Biochemist: The target is the archaeal 30S ribosomal protein S24e: MSLVDSKLVENKLVGRREVIAKISFTKPITRDEAKQLIAAHLNVDPARVVVRKIVYRTGSRLVDVYANVYNRVEDVKVFEPLYILVRNKLAERPKK

The starting nanobody, numbered sequentially along its chain, is: EVQLVESGGGLVQAGGSLRLSCVASGITVSSHNFAWYRQPPGNERDWVATIADGVPDYADSVKGRFTVSRDNAKNTLYLQMNSLEPEDTATYYCWDMSDDIWGQGTLVTVSS

In silico complex, binder last:
Amino acid sequence: MSLVDSKLVENKLVGRREVIAKISFTKPITRDEAKQLIAAHLNVDPARVVVRKIVYRTGSRLVDVYANVYNRVEDVKVFEPLYILVRNKLAERPKK
Amino acid sequence: EVQLVESGGGLVQAGGSLRLSCVASGITVSSHNFAWYRQPPGNERDWVATIADGVPDYADSVKGRFTVSRDNAKNTLYLQMNSLEPEDTATYYCWDMSDDIWGQGTLVTVSS
């Protein structure tokens, strides 16, 4: 898989970049694979990258990955909702 | 609690057919992307099929033989497996790609 395009928007209120990365694949990609690829492309610590969603583009073997890249790692758990932390394996799913 | 429960596995002769079901709870199937994977005995999980934004896609090894679908009213994913071969023997898993949740799996054994 490879990153073929990206767009970034700065959110100065939260101190993060909001990224849409276009990634080509041969089989479905995991959130961790997407996180690592975006971190490598931006030359940042993967701990600063949070994958929000992965949107598959029909008929093209491409995904749009929506991610937040925080200036400070400690802000991840402050600003990301619990379900995103769980999806990114940064928190455990609550049991009922 | 979000859960995926596979069913429909069993023993089938080569050339036969099975339909696997994956019943979702705690989420709405129509709003998530899903995949089927399989784990042959002693091997890693391999991708079988994806249904993403309502569009199916298949691994080359199953294309033309397997069909993925969903029934939104029953909150259920299906994998229709036709022309089964002994190499299709595996535990089959459904995967909610949106939430990164796996089912427990259902065993399919194809005898010659």

Structural biologist: All the structures and binding effects here come from computation rather than measurement.

Biochemist: What does D99H do in the nanobody's CDR3?

Structural biologist: The mutant ranks lower than the starting design. D99 forms a salt bridge with R87 in a target helix, and mostly neutral histidine is probably a poor substitute for that negative charge. The mutant has no reliable predicted placement, so its contacts are unknown.

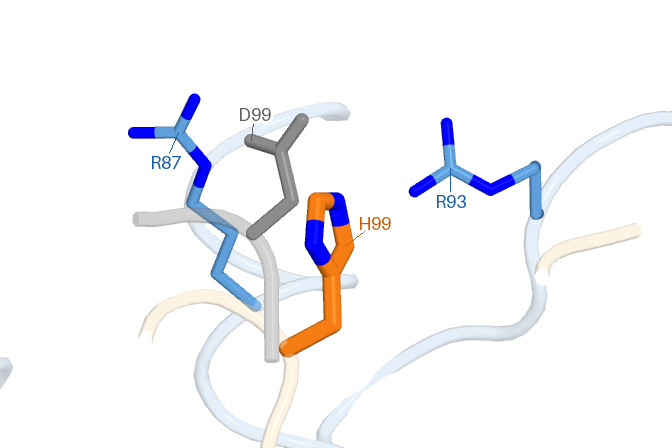
D99H beside target R87 and R93, with the old side chain gray, the new one orange and target residues blue. In every panel, a dashed line is a polar contact in that particular model; the description keeps to bonds found in a majority of the models.

Biochemist: And S98Y, next door?

Structural biologist: Computed binding is about unchanged. Serine's backbone hydrogen bond to target R87 gives way to tyrosine resting against that arginine, apparently an even trade. The starting design remains the current lead.

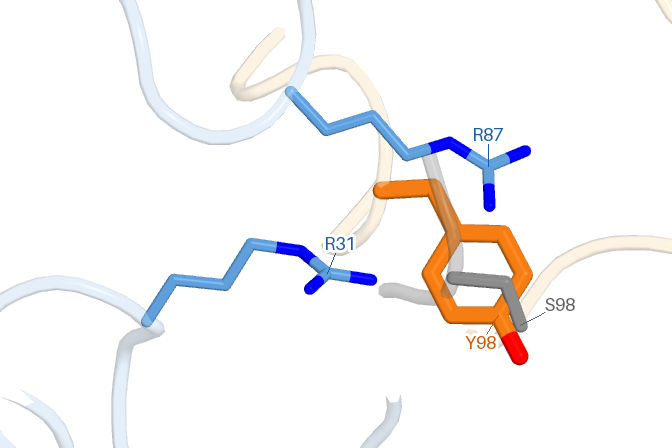
S98Y with target R31 and R87.

Biochemist: What about Y58W in CDR2, together with D99K and D100N in CDR3?

Structural biologist: The modelled interface deteriorates. Y58 only grazes target R61, but the two aspartates pair with target R87 and K89. Reversing one charge and erasing the other plausibly suits this basic patch badly, although the mutant's position is too uncertain to separate the replacements.

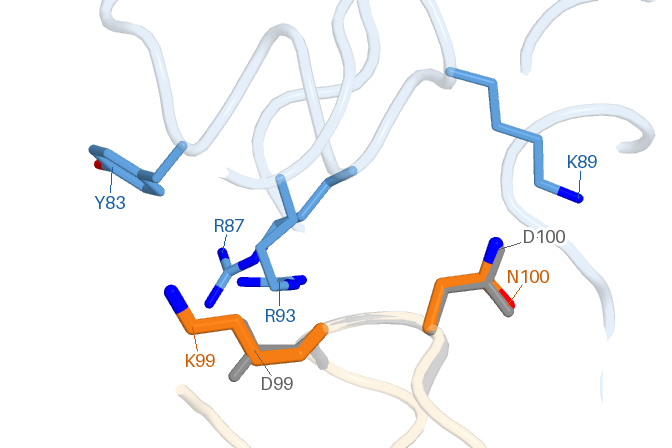
D100N and D99K overlaid on the earlier pose, with target Y83, R87, K89 and R93.

Biochemist: How does M97Y fare in CDR3?

Structural biologist: It is expected to reduce affinity. M97 lies against target P28 and Y56, where a flexible chain may fit better than a broad, rigid ring. That is an inference, since the tyrosine mutant cannot be placed with confidence.

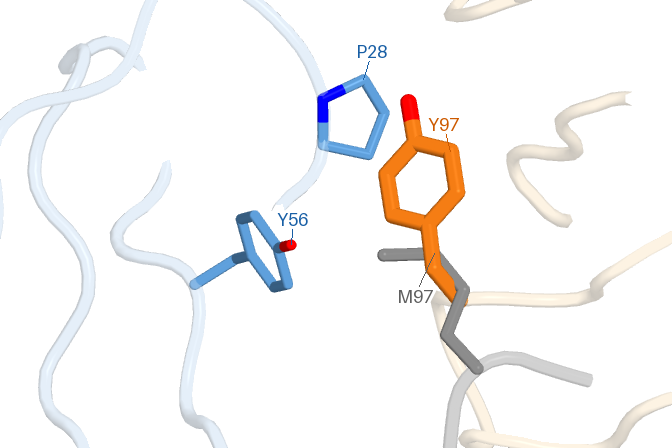
M97Y with target P28 and Y56.

Biochemist: D100E keeps the charge and adds one methylene. What happens?

Structural biologist: Computed binding goes up sharply, and this becomes the current lead. Aspartate pairs with target K89, whereas glutamate settles against target T30 and hydrogen bonds to the backbone of target R31. The extra reach seems to open a better site, worth more than the lost salt bridge.

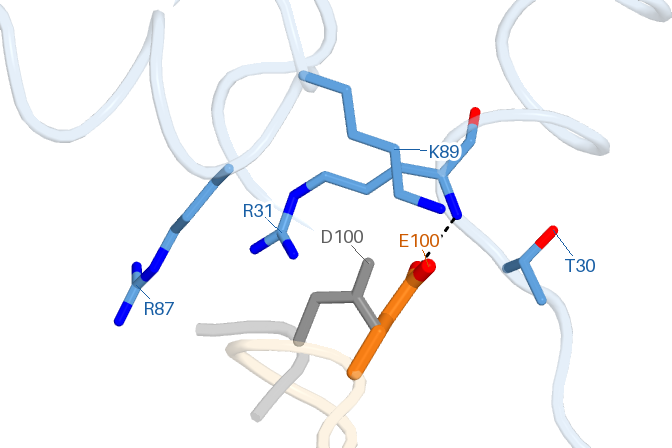
D100E with target T30, R31, R87 and K89.

Biochemist: With E100 in place, what of D57G in CDR2, plus M97G and D99Q?

Structural biologist: That mutant ranks far lower and finds no dependable orientation. In the current lead, D57 pairs with target R61, M97 covers target P28 and Y56, and D99 bridges target R87 and R93. Two charges and a hydrophobic contact go at once, and any of them could matter.

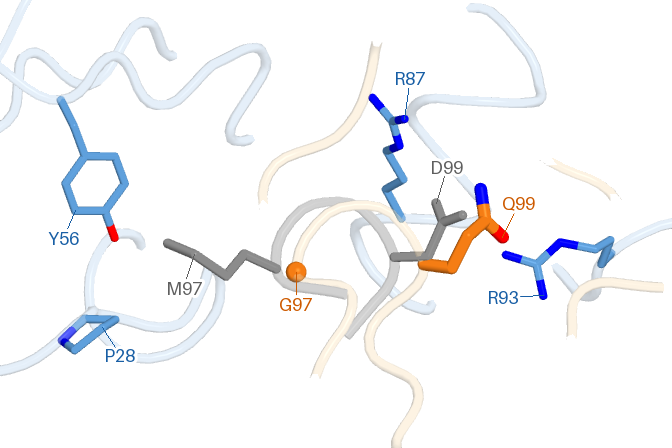
M97G and D99Q overlaid on the earlier pose, with target P28, Y56, R87 and R93.

Biochemist: Suppose D53G in CDR2 accompanies M97A and E100T.

Structural biologist: The modelled interface deteriorates badly, leaving no trustworthy arrangement. D53 merely brushes target Y56, so I suspect the other replacements more. Alanine offers little to target P28 and Y56, and threonine probably cannot reach target T30 and R31 as glutamate does.

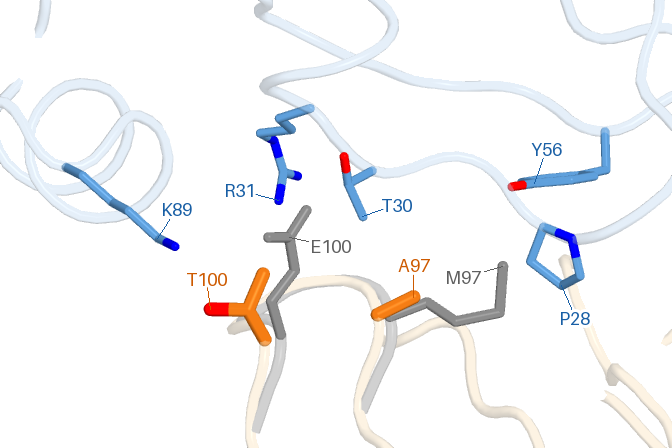
E100T and M97A overlaid on the earlier pose, with target P28, T30, R31, Y56 and K89.

Biochemist: How about D53S, D57G and D99N?

Structural biologist: Together they are expected to reduce affinity greatly. D53 has little contact to lose, but D57 and D99 supply the salt bridges to target R61, R87 and R93. Asparagine keeps aspartate's shape without its charge. Lost charge pairing is a reasonable explanation, though the mutant's placement is unresolved.

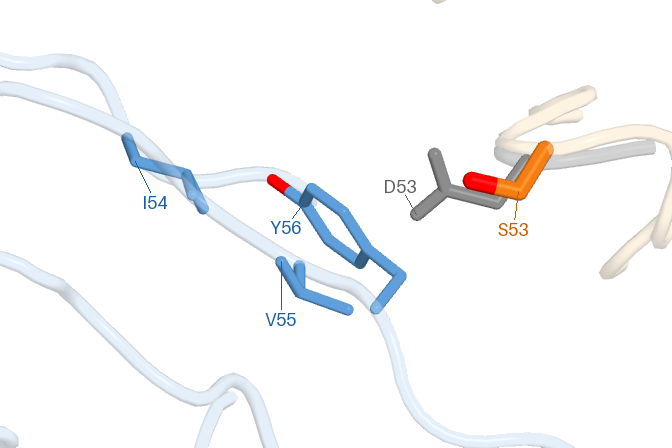
D53S overlaid on the earlier pose, with target I54, V55 and Y56.

Biochemist: And D57N with S98D and E100D?

Structural biologist: Computed binding goes down steeply, and the nanobody shifts. N57 exchanges the salt bridge with target R61 for a hydrogen bond to the target's G59 backbone. D98 trades a backbone hydrogen bond to target R31 for a salt bridge and leans on target R87, while D100 returns to target K89.

Binder V2 and S31 pick up target R93 and R87, respectively, but binder W47 and Y58 lose target R61, and D99 loses target R87. The new contacts apparently cannot compensate for the old ones.

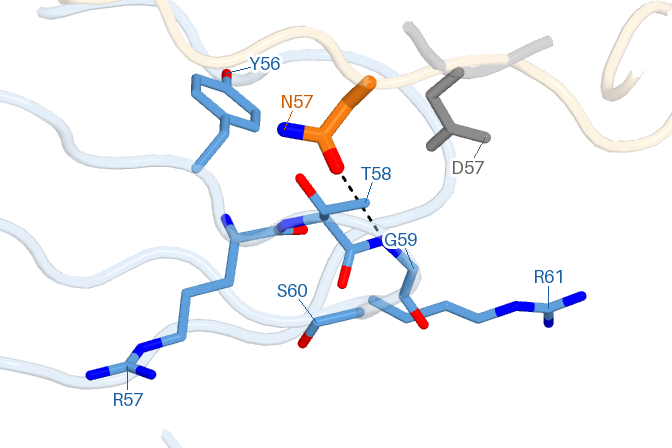
D57N with target Y56, R57, T58, G59, S60 and R61.

Biochemist: What does D53F do alone?

Structural biologist: It ranks lower than the current lead. Aspartate has only a glancing contact with target Y56, and phenylalanine just skims target I54 and Y56. The ring finds little to bury itself against, but these contacts don't really explain the decline.

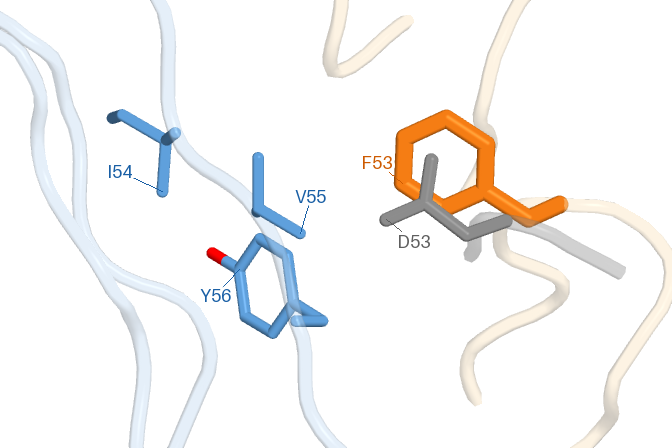
D53F with target I54, V55 and Y56.

Biochemist: Take Y58D, S98L and E100L together.

Structural biologist: The modelled interface deteriorates severely, with no convincing fit. In the current lead, Y58 and S98 make backbone hydrogen bonds to target R61 and R31, which other side chains could in principle preserve. Leucine, however, cannot reproduce E100's hydrogen bond to the target's R31 backbone, making that replacement a plausible contributor.

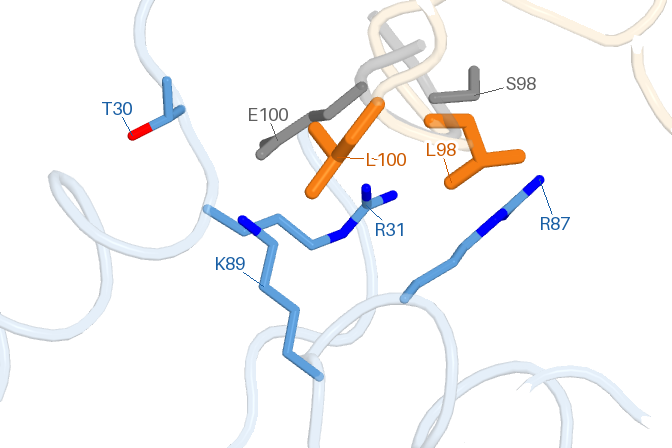
E100L and S98L overlaid on the earlier pose, with target T30, R31, R87 and K89.

Biochemist: What if CDR2 takes A52D, D53S and V55P?

Structural biologist: A large drop in affinity is expected, and the mutant's orientation is uncertain. Binder A52 sits against target Y56, D53 grazes it, and binder V55 meets target T58. Aspartate may be awkward so close to the aromatic ring, and proline may distort the loop, but neither is tested alone.

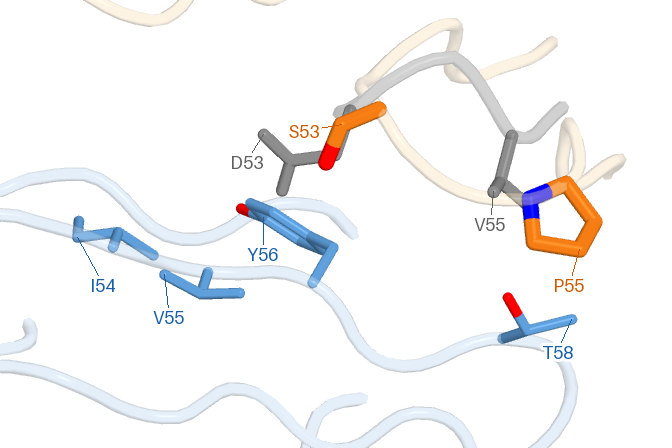
V55P and D53S overlaid on the earlier pose, with target I54, V55, Y56 and T58.

Biochemist: And the combination D53S, D57N and D99I?

Structural biologist: It ranks much lower, without a credible placement. Beyond changing the light contact with target Y56, it removes the acids facing target R61, R87 and R93. Neither an amide nor a hydrocarbon can form those salt bridges, which probably accounts for some of the decline.

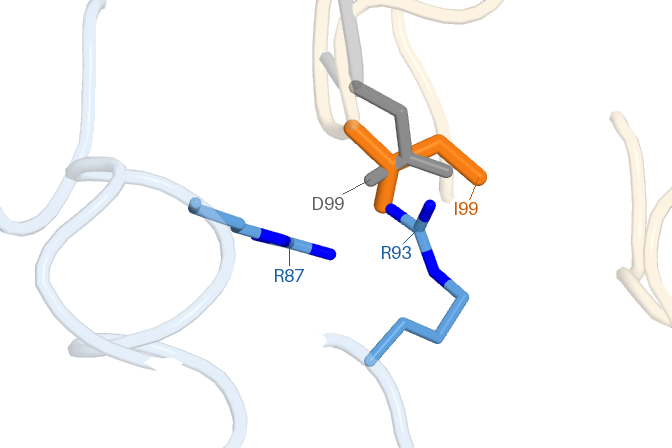
D99I with target R87 and R93.

Biochemist: What comes of D53N, Y58N and S98Y?

Structural biologist: The modelled interface improves, and all three enter the current lead. N53 turns a marginal contact into a hydrogen bond with the backbone of target Y56, on a strand. N58 preserves the backbone hydrogen bond to target R61. Y98 keeps the one to target R31 and also rests against and hydrogen bonds to target R87, while D99 loses its salt bridge there.

The added hydrogen bonds may explain the gain. S98Y alone makes little difference in the starting design, and no single replacement can take the credit here.

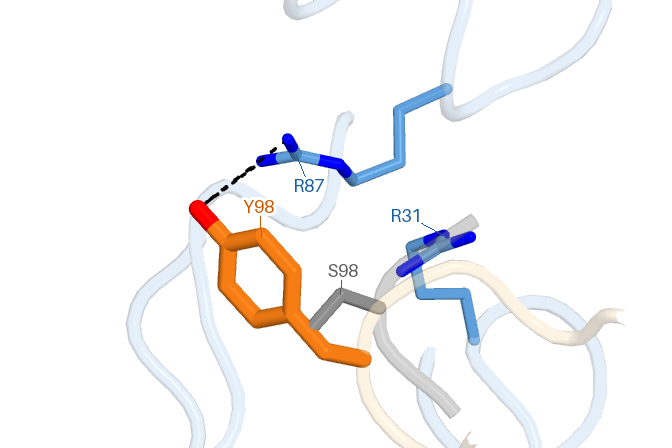
S98Y with target R31 and R87.

Biochemist: How does the conservative replacement M97L compare?

Structural biologist: Computed binding goes down. Leucine touches the same target residues, P28 and Y56, so the contacts alone don't explain it. Methionine's longer, unbranched chain may fit more closely, consistent with the results for tyrosine, alanine and glycine.

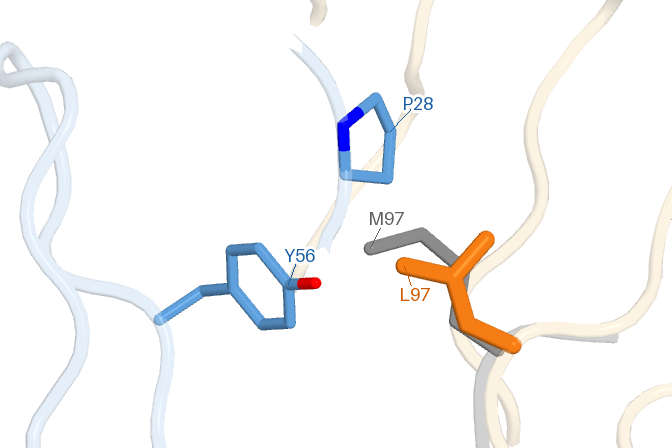
M97L with target P28 and Y56.

Biochemist: What about A35I in CDR1, with D57G and E100H?

Structural biologist: This mutant ranks far below the current lead and cannot be positioned reliably. A35 lies at the fringe of target P28, where isoleucine might crowd. Glycine forfeits the salt bridge to target R61. E100 now contacts target T30 and R31, with both a backbone hydrogen bond and a salt bridge to the arginine, which histidine is unlikely to match.

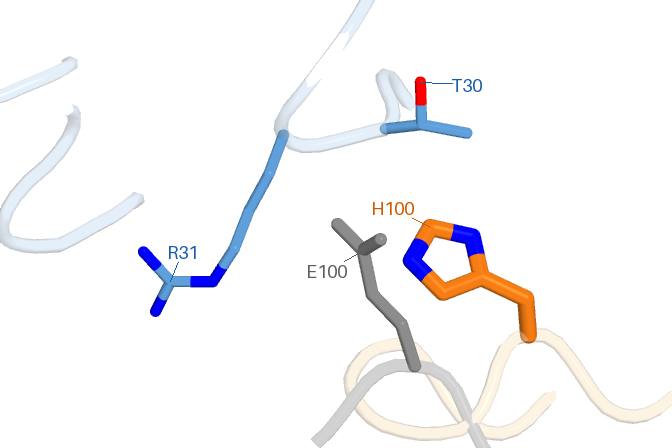
E100H with target T30 and R31.

Biochemist: And A52G, N53G and Y98Q?

Structural biologist: They are expected to reduce affinity. G52 loses alanine's light touch on target Y56, and G53 only skims target Y56 and T58, without the hydrogen bond. Q98 keeps the backbone bond to target R31 but lets go of target R87, which D99 regains.

Binder W47 and N58 also lose target R61, and binder V55 loses target T58. Adjacent glycines may leave CDR2 too flexible to hold that surface.

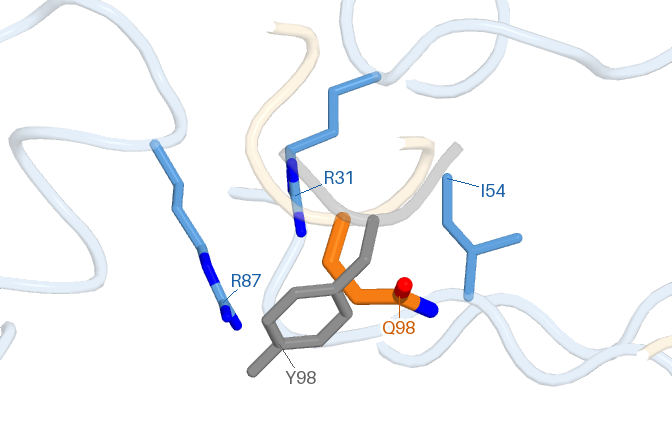
Y98Q with target R31, I54 and R87.

Biochemist: What happens with T50F and V55S in CDR2, plus Y98D?

Structural biologist: Computed binding goes up, making this the current lead. T50 hardly reaches target P28, whereas F50 nestles against target F25, P28 and Y56. Binder S55 maintains valine's contact with target T58. D98 keeps the backbone hydrogen bond to target R31 but gives up tyrosine's contacts with target R87.

Elsewhere, binder A52 closes in on target Y56, framework D60 pairs with target R61, and D99 recovers target R87, although E100 loses its salt bridge with target R31. Filling the hydrophobic patch with phenylalanine is an attractive explanation, but its contribution is not isolated.

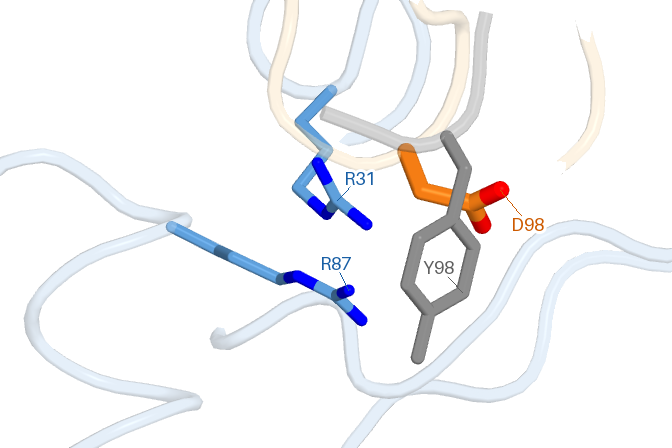
Y98D with target R31 and R87.

Biochemist: Which design is best overall?

Structural biologist: That one, which ranks far higher than the start and has a confidently predicted interface. It carries T50F, D53N, V55S, Y58N, S98D and D100E: EVQLVESGGGLVQAGGSLRLSCVASGITVSSHNFAWYRQPPGNERDWVAFIANGSPDNADSVKGRFTVSRDNAKNTLYLQMNSLEPEDTATYYCWDMDDEIWGQGTLVTVSS

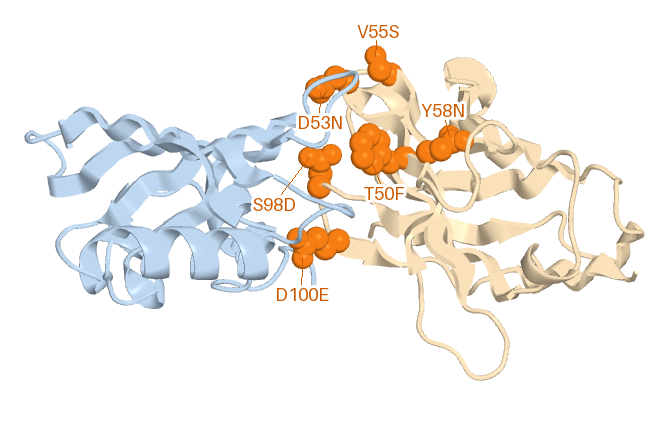
The final complex, with the target pale blue, the binder pale orange and side chains that differ from the start as orange spheres.

Biochemist: So what does this target want from a binder?

Structural biologist: The predictions favor a hydrophobic center flanked by acids. Binder F50 and M97 cover target P28 and Y56, with small A52 alongside. Framework W47 lies along target T26 to P28 and R61, and W95 in CDR3 meets target T30.

Around them, binder D57 and D60 pair with target R61, and D99 with target R87. Position 100 favors glutamate, long enough to reach target T30 and the R31 backbone. N53 offers a hydrogen bond to the target's Y56 backbone, while binder positions 58 and 98 bond through their own backbones and accept more than one side chain.

The predictions argue against replacing M97, shortening E100, putting phenylalanine at 53 or removing the acid at 99. With less certainty, because those replacements come in groups, they also disfavor neutralizing D57 and adding glycines or proline to CDR2.